Tuning a nanobody against an AsnC family regulator

The starting design is a nanobody that lays its CDR3 loop along a strand of its target, an AsnC family transcriptional regulator from Rhodovulum marinum, while CDR1 and CDR2 cover the adjoining surface. Every structure and effect described here is computed rather than measured.

Target sequence: MTRPAADDVRFRVLQELSADPNISQRELSDRLGVSLGRMNYCLRALIEKGLLKTESFRASDNKLRYAYLLTPRGLSERSRLAHGFLMRKMAEYEALKAEIATLQRDFPPPEPGAAPREEGPGNRRESDE

Starting nanobody: EVQLVESGGGLVQPGGSLRLSCAASGRTEYLPIKGWYRQAPGKGRELVAGIDWSGGNTGYADSVKGRFTISRDNAKNTLYLQMNSLRPEDTAVYYCAFTDRLSVFFEPGDFDYWGQGTLVTVSS

Predicted complex (target, then binder):
């Protein structure tokens, strides 16, 4: 089990909040694979660093709204982190691809497009349901 | 498992004051948004006041602005509502409510945890 890199957690928090400001801490922690306590600590740290702010304001119709919002600095940080996040994901993809190539070389799969290999191919063209 | 228990309700004359408390148990320190609601006889629940857990951002229904004050004591895990200059139309069951949502419009459906309520009666 590998833990997400700290910059990946920060990027995903910033990304999720910009995409869905109504998300709960529980849902956010589940999506990112971190505990609620770690999520709360991360949100507090982002506020302390000026990347997020909390704000209450009236919407039209005199309704109150409370929100965690990205600051301009938070938007910039999300953009700065995006490239590194992509590079790490591409590296993960290449590692998996290499592992699959090793397995395919050692345990070749059946030829694509050929009929599934059956024991005793006799008269059976059974449809599998 | 969050549990909320309100206290401090009672009978009071118009112009009087009460302080409601909402004692929370369980892990509530990370719940970012907390509020007080009330339900008068024959009416739906309505927002009274809301507060964040760390920023001191507060909001009030127009009907209570200047008379009610929401506050919290994180060390005691307690939410308060100071109600001054009470009027007969403030008569209701008062509820505290908490949510882990990061943005709300303070609709009752936005809140996951509710107390049992405490009755406030304002009458001579």
């Amino acid at each position: 089990m590998t833990r997400p890199a700290a910059d990946d957690v920060r990027f995903r928090v910033l990304q999720e909040l910009s995409a869905d400001p109504n998300i709960s801490q529980r849902e956010l922690s589940d999506r990112l694979g971190v505990s609620l306590g770690r999520m709360n600590y991360c949100l507090r740290a982002l506020i302390e660093k000026g990347l997020l702010k909390t704000e209450s304001f009236r919407a039209s119709d005199n309704k109150l709204r409370y929100a965690y919002l990205l600051t301009p600095r938070g938007l910039s940080e999300r953009s700065r982190l995006a490239h590194g996040f992509l590079m790490r994901k591409m590296a993960e993809y290449e590692a998996l691809k290499a592992e699959i190539a090793t397995l395919q070389r050692d345990f070749p799969p059946p030829e694509p497009g050929a009929a599934p290999r059956e024991e005793g191919p006799g008269n059976r063209r059974e449809s599998d349901e | 498992e969050v549990q909320l228990v309100e206290s401090g309700g009672g009978l009071v004359q118009p112009g009087g004051s009460l302080r409601l408390s909402c004692a929370a148990s369980g892990r509530t320190e990370y719940l970012p948004i907390k509020g007080w609601y009330r339900q008068a006889p024959g009416k739906g629940r309505e927002l009274v006041a809301g507060i964040d857990w760390s920023g001191g951002n507060t909001g009030y229904a127009d009907s209570v602005k200047g008379r009610f004050t929401i506050s919290r004591d994180n060390a005691k895990n307690t939410l308060y509502l100071q109600m001054n200059s009470l009027r007969p139309e403030d008569t209701a069951v008062y509820y505290c409510a908490f949510t882990d949502r990061l943005s709300v419009f303070f609709e009752p459906g936005d809140f996951d945890y509710w107390g049992q309520g405490t009755l406030v009666t304002v009458s001579s």

Residues are numbered sequentially along each chain, not by an antibody scheme. The binder's L102 and V104 form backbone hydrogen bonds with the target's Y68 and Y66, and its D100 and E107 form salt bridges with the target's R26 and K63. Each round mutates the working design, the best so far, and is judged against it.

The first round tests L102Q in CDR3. The leucine nestles among the target's I23, Q25, L43 and Y68 and pairs its backbone with I23 and Y68. The binder bearing L102Q is predicted to hold the target less well than the working design. No reliable pose emerges, but a polar amide is plausibly a poor substitute in such a hydrophobic site.

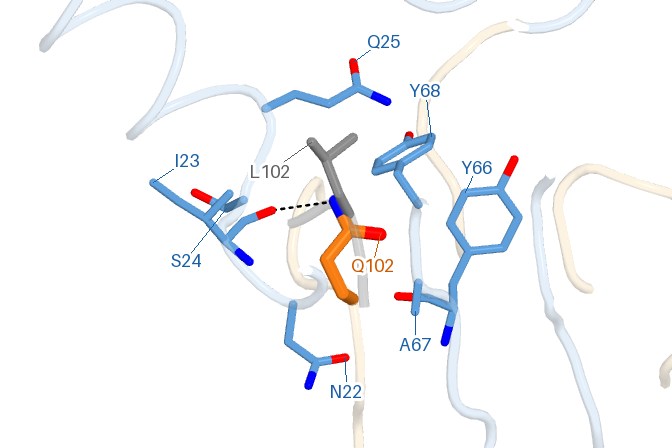
L102Q beside target residues I23, Q25 and Y68, with the old side chain gray, the new one orange and the target blue. In every panel, a dashed line is a polar contact in that particular model; the discussion ignores those that don't recur across predictions.

Round 2 combines G55Y, D100E and L102E. G55, in CDR2, has no stable contact, D100 bonds to the target's Q25 and R26, and L102 occupies the site just described. In a word, the prediction is worse. Again the pose is uncertain. Burying a charge at position 102 would be costly, in keeping with the glutamine result, but any of the three mutations could contribute.

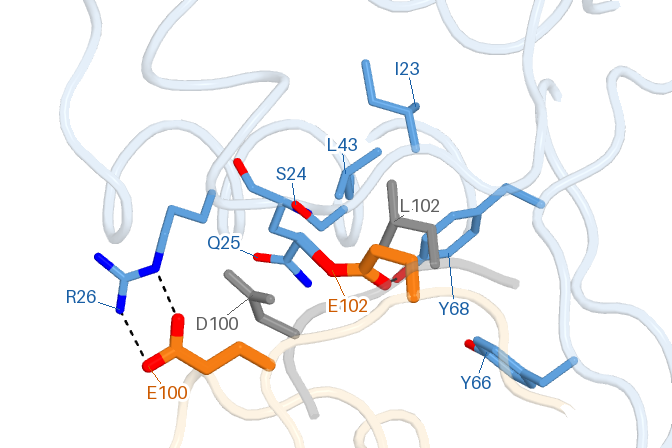
L102E and D100E with target residues I23, Q25, R26, L43 and Y68.

Round 3 makes Y30F in CDR1, where the tyrosine rests against the target's N40 and has a backbone hydrogen bond to Q25. Against the working design, the variant ties on predicted affinity. Phenylalanine keeps both contacts, so the hydroxyl appears to add little. The starting design stays in place.

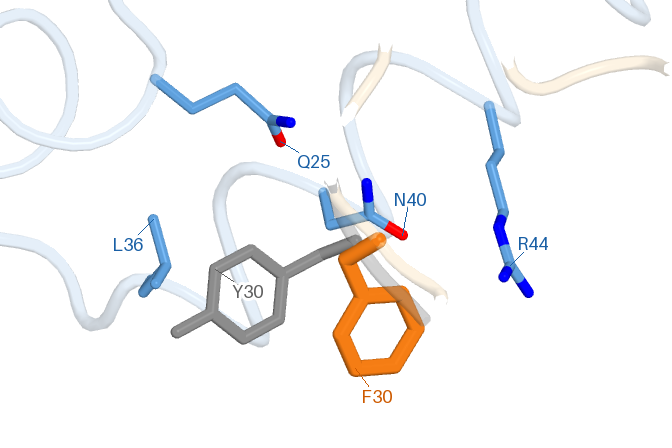
Y30F with target residues Q25, L36, N40 and R44.

Round 4 introduces F105D, replacing a CDR3 ring that lies against the target's R65. With this mutation, computed affinity improves. The aspartate forms a salt bridge with R65, and the binder's F106 gains contact with the target's F57, though some contacts elsewhere lapse. The arginine probably prefers a polar partner to a ring. F105D enters the working design.

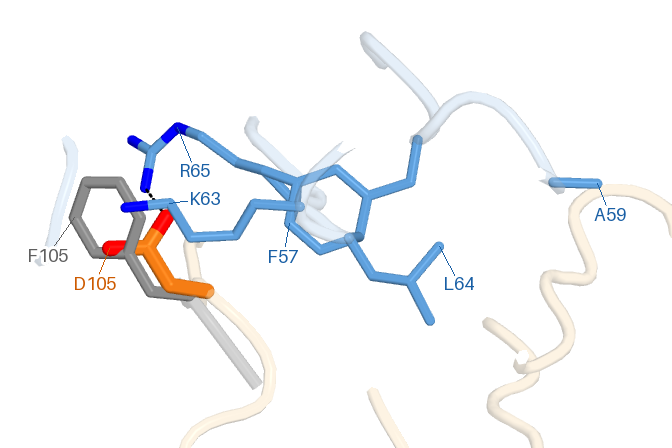
F105D with target residues F57, K63, L64 and R65.

Round 5 brings together Y30D, F106M and G109A. Y30 now touches the target's Q25, L36, G37 and N40, F106 spans its F57, L64, R65 and Y66, and G109 has no stable contact. The resulting binder is predicted to outperform the working design. D30 makes a backbone hydrogen bond to N40, and the neighboring E29 moves against G37 and N40. M106 retains L64 and Y66, while A109 remains out of contact. CDR1 may sit more comfortably without the ring, but no single mutation can be credited. All three are carried forward.

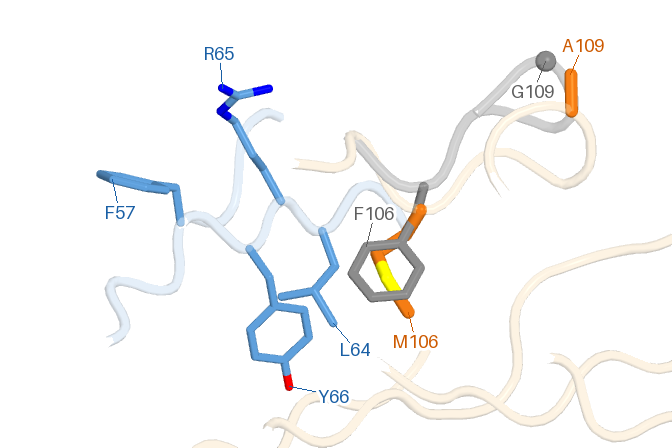
F106M and G109A with target residues F57, L64, R65 and Y66.

Round 6 tests P32L in CDR1. The proline lies against the target's Y68 and accepts a backbone hydrogen bond from it. The leucine variant is expected to bind more weakly than the working design. L32 touches Q25 and Y68, but that hydrogen bond disappears, as does the one from the binder's D30 to the target's N40. Proline's rigidity may hold the loop in a useful shape, and it stays.

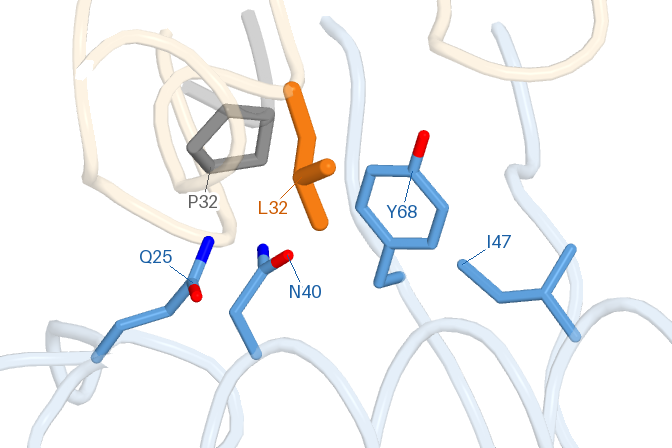
P32L with target residues Q25, N40, I47 and Y68.

Round 7 combines G50D, V104I and D105P. The backbones of G50 and V104 both bond to the target's Y66, and D105 pairs with its R65. The predicted result is far worse, and no dependable pose is found. Proline removes the polar partner for R65 and constrains the backbone beside the strand pairing, while the other two mutations add bulk near Y66. Their effects cannot be separated.

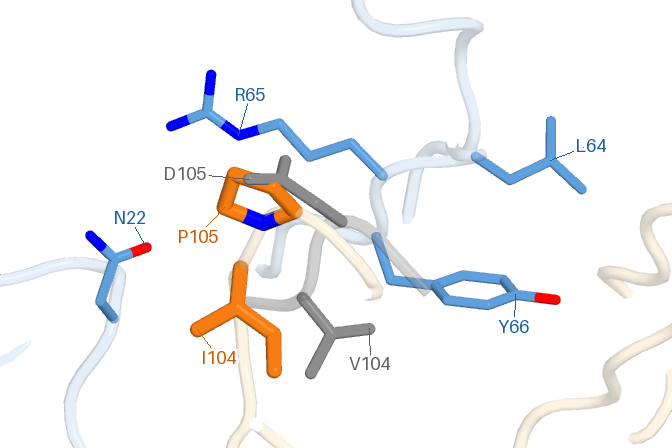
V104I and D105P with target residues N22, L64, R65 and Y66.

Round 8 makes D52Y in CDR2, where the aspartate hydrogen-bonds to the target's T54 and sits against Y66. The variant loses heavily to the working design on predicted affinity. The tyrosine reaches T54, Y66 and Y68 and bonds to the backbone of E55 and A67, but the hydrogen bond to T54 is gone, and the binder's E29 leaves G37 and N40. The larger ring may shift the whole binder, so touching more residues need not mean fitting better.

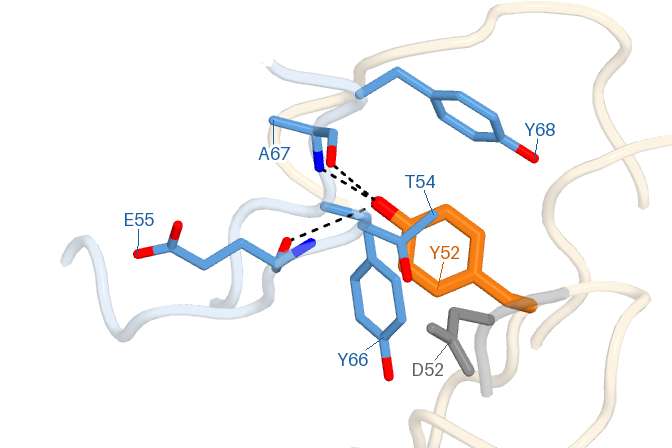
D52Y with target residues T54, E55, Y66, A67 and Y68.

Round 9 introduces N57I. This CDR2 asparagine leans on the target's T54 and Y66, with a backbone hydrogen bond to the latter. Computed affinity is about unchanged. Isoleucine reproduces all these contacts, suggesting that the amide is dispensable. The working design keeps N57.

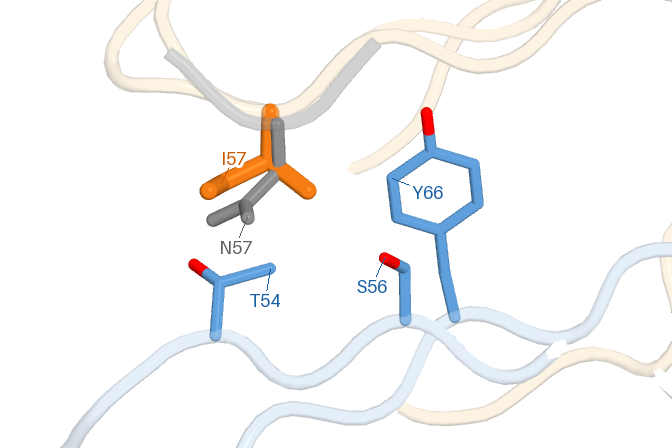
N57I with target residues T54, S56 and Y66.

Round 10 shortens a CDR1 side chain with E29D. The glutamate lies across the target's L36, G37 and N40 and bonds to the backbone of G37. The mutant is predicted to perform much like the working design. D29 reaches only N40, while the binder's D30 picks up the target's R44. Either the lost contacts matter little or the new one offsets them. E29 stays.

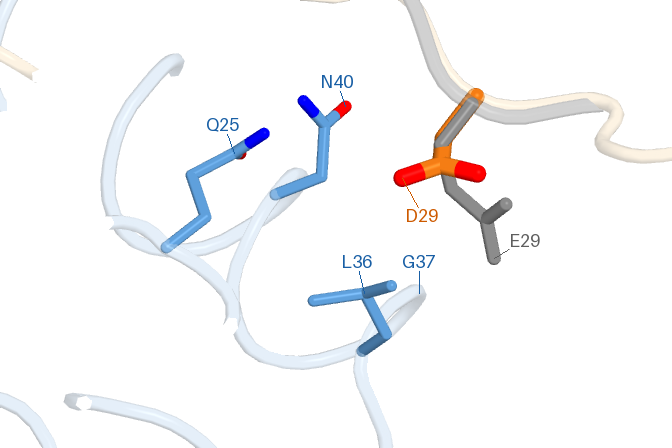
E29D with target residues Q25, L36, G37 and N40.

Round 11 combines W53E, N57M and M106L. W53 fits among the target's Q25, L43, R44, I47 and Y68, while N57 touches T54 and Y66, and M106 touches L64 and Y66. This binder is expected to grip the target far less well than the working design. E53 makes no stable contact, M57 trades Y66 for E55, and L106 keeps both neighbors and adds a backbone bond to L64. Losing tryptophan's broad hydrophobic face is the likeliest cause, although that mutation is not tested alone.

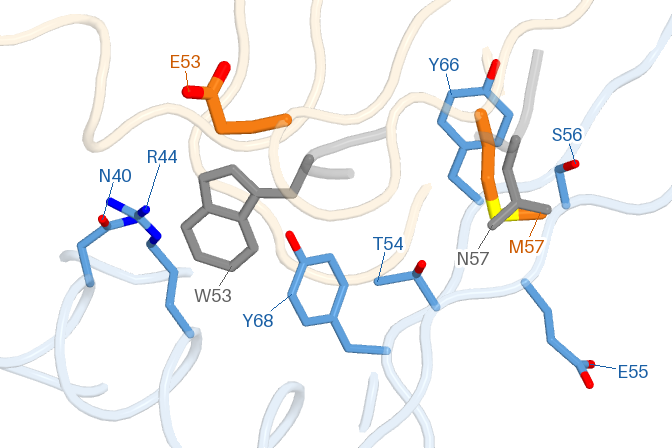
N57M and W53E with target residues R44, T54, E55, Y66 and Y68.

Round 12 tests S103R in CDR3. The serine hydrogen-bonds to the target's N22 and R65 and touches A67. The predicted effect is neutral. Arginine stays against N22 and A67 but loses the hydrogen bonds and brings its positive charge near R65. Meanwhile the binder's D100 regains a salt bridge to the target's R26, which may compensate. The serine is retained.

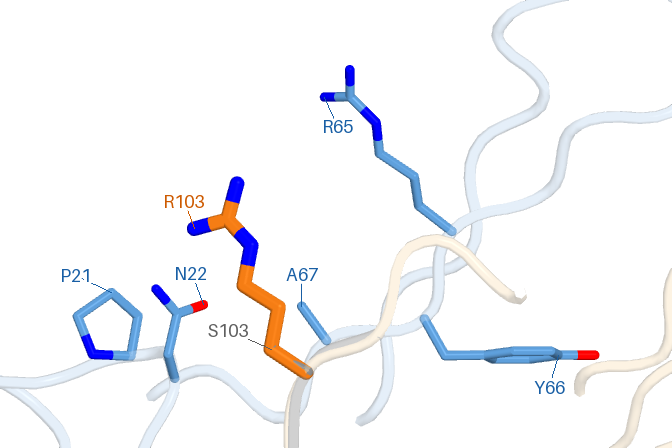
S103R with target residues P21, N22, R65 and A67.

Round 13 makes E29L, again replacing the glutamate that meets the target's L36, G37 and N40. The variant draws level with the working design on modelled affinity. Leucine touches L36 and N40 but not G37. Together with E29D, this suggests that neither the charge nor the bond to G37 is essential. The working design is unchanged.

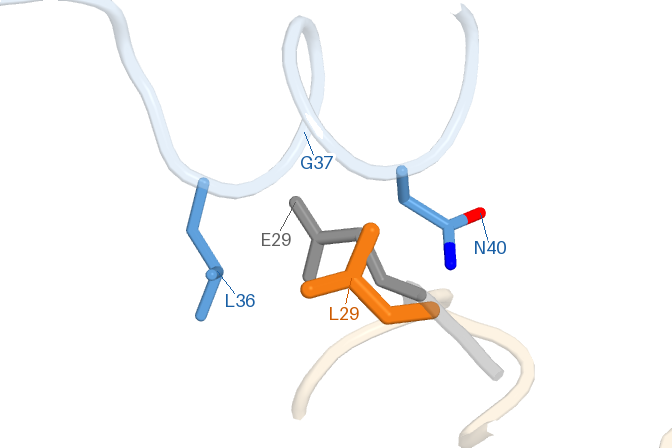
E29L with target residues L36, G37 and N40.

Round 14 introduces D105N at the salt bridge with the target's R65. Predicted affinity is roughly maintained. Asparagine hydrogen-bonds to R65 instead, so the gain in round 4 probably reflects a compact polar partner more than the negative charge itself. D105 stays.

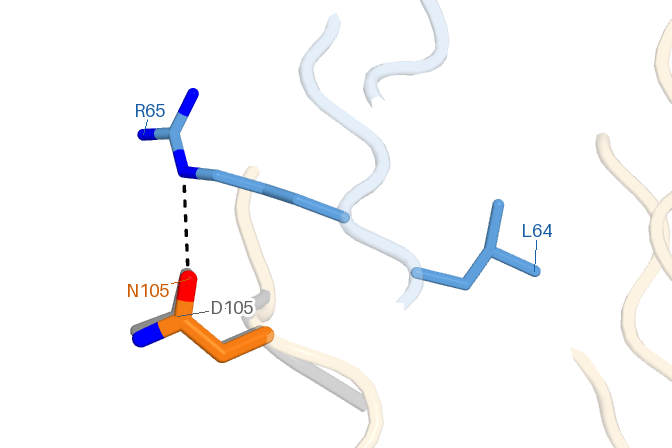
D105N with target residues L64 and R65.

Round 15 tests G50Y in CDR2, where the glycine backbone bonds to the target's Y66. The mutant is predicted to underperform the working design. Y50 hydrogen-bonds to the target's S56 and presses on L64 and Y66, but the backbone bond is lost and the CDR1 contacts rearrange. Glycine probably leaves room for Y66 to approach closely, which would also fit the result for the combination containing G50D.

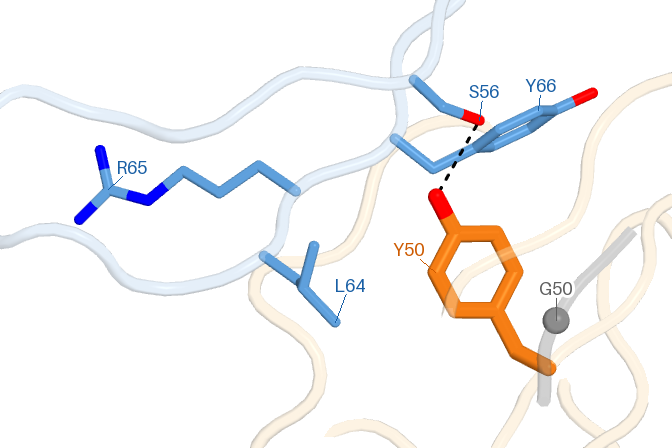
G50Y with target residues S56, L64, R65 and Y66.

Round 16 makes V104A in CDR3, where the valine's only steady contact is its backbone pairing with the target's Y66. The binder bearing V104A is predicted to bind more tightly than the working design. Alanine preserves the pairing and adds no contact, so the contacts do not explain the gain. A smaller side chain may simply let the loop settle more easily. V104A is kept.

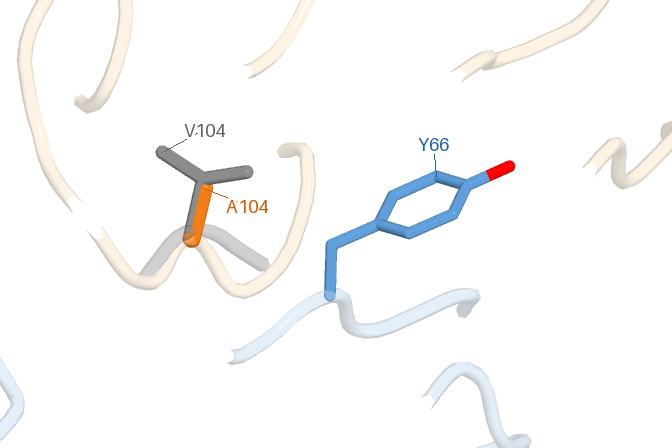
V104A with target residue Y66.

The best design overall carries Y30D, V104A, F105D, F106M and G109A. It is predicted to bind far better than the start, with moderate confidence in its modelled interface.

Final nanobody: EVQLVESGGGLVQPGGSLRLSCAASGRTEDLPIKGWYRQAPGKGRELVAGIDWSGGNTGYADSVKGRFTISRDNAKNTLYLQMNSLRPEDTAVYYCAFTDRLSADMEPADFDYWGQGTLVTVSS

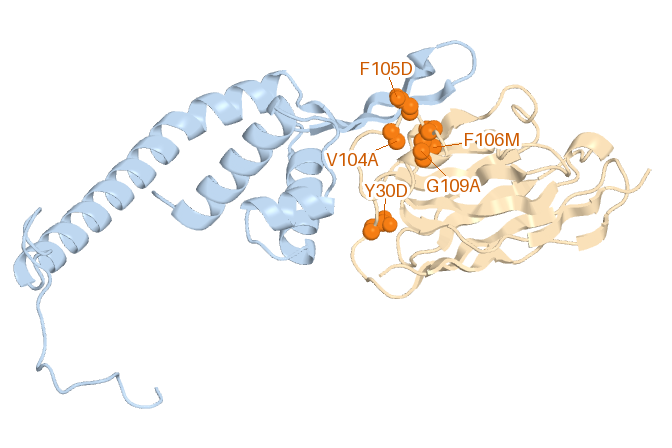
The final complex, with the target pale blue, the binder pale orange and the side chains that differ from the start as orange spheres.

The predictions favor a binder built around the target's Y66 and Y68, with backbone pairing from CDR3 positions 102 and 104. They favor leucine at 102 and probably tryptophan at 53 to cover the hydrophobic surface around the target's L43 and Y68. Near those two tyrosines, compact binder residues fare best: proline at 32, glycine at 50, aspartate at 52 and alanine at 104. Position 105 suits a small polar partner for the target's R65, either aspartate or asparagine. Methionine at 106, covering the target's L64 and Y66, comes with D30 and A109 as a set whose individual contributions are unknown.

Binder positions 29, 57 and 103 tolerate the single substitutions tried, without predicted gain. The predictions argue against polar or charged residues at 102, bulky rings at 50 or 52, and leucine at 32. Less directly, they also caution against glutamate at 53 and proline at 105.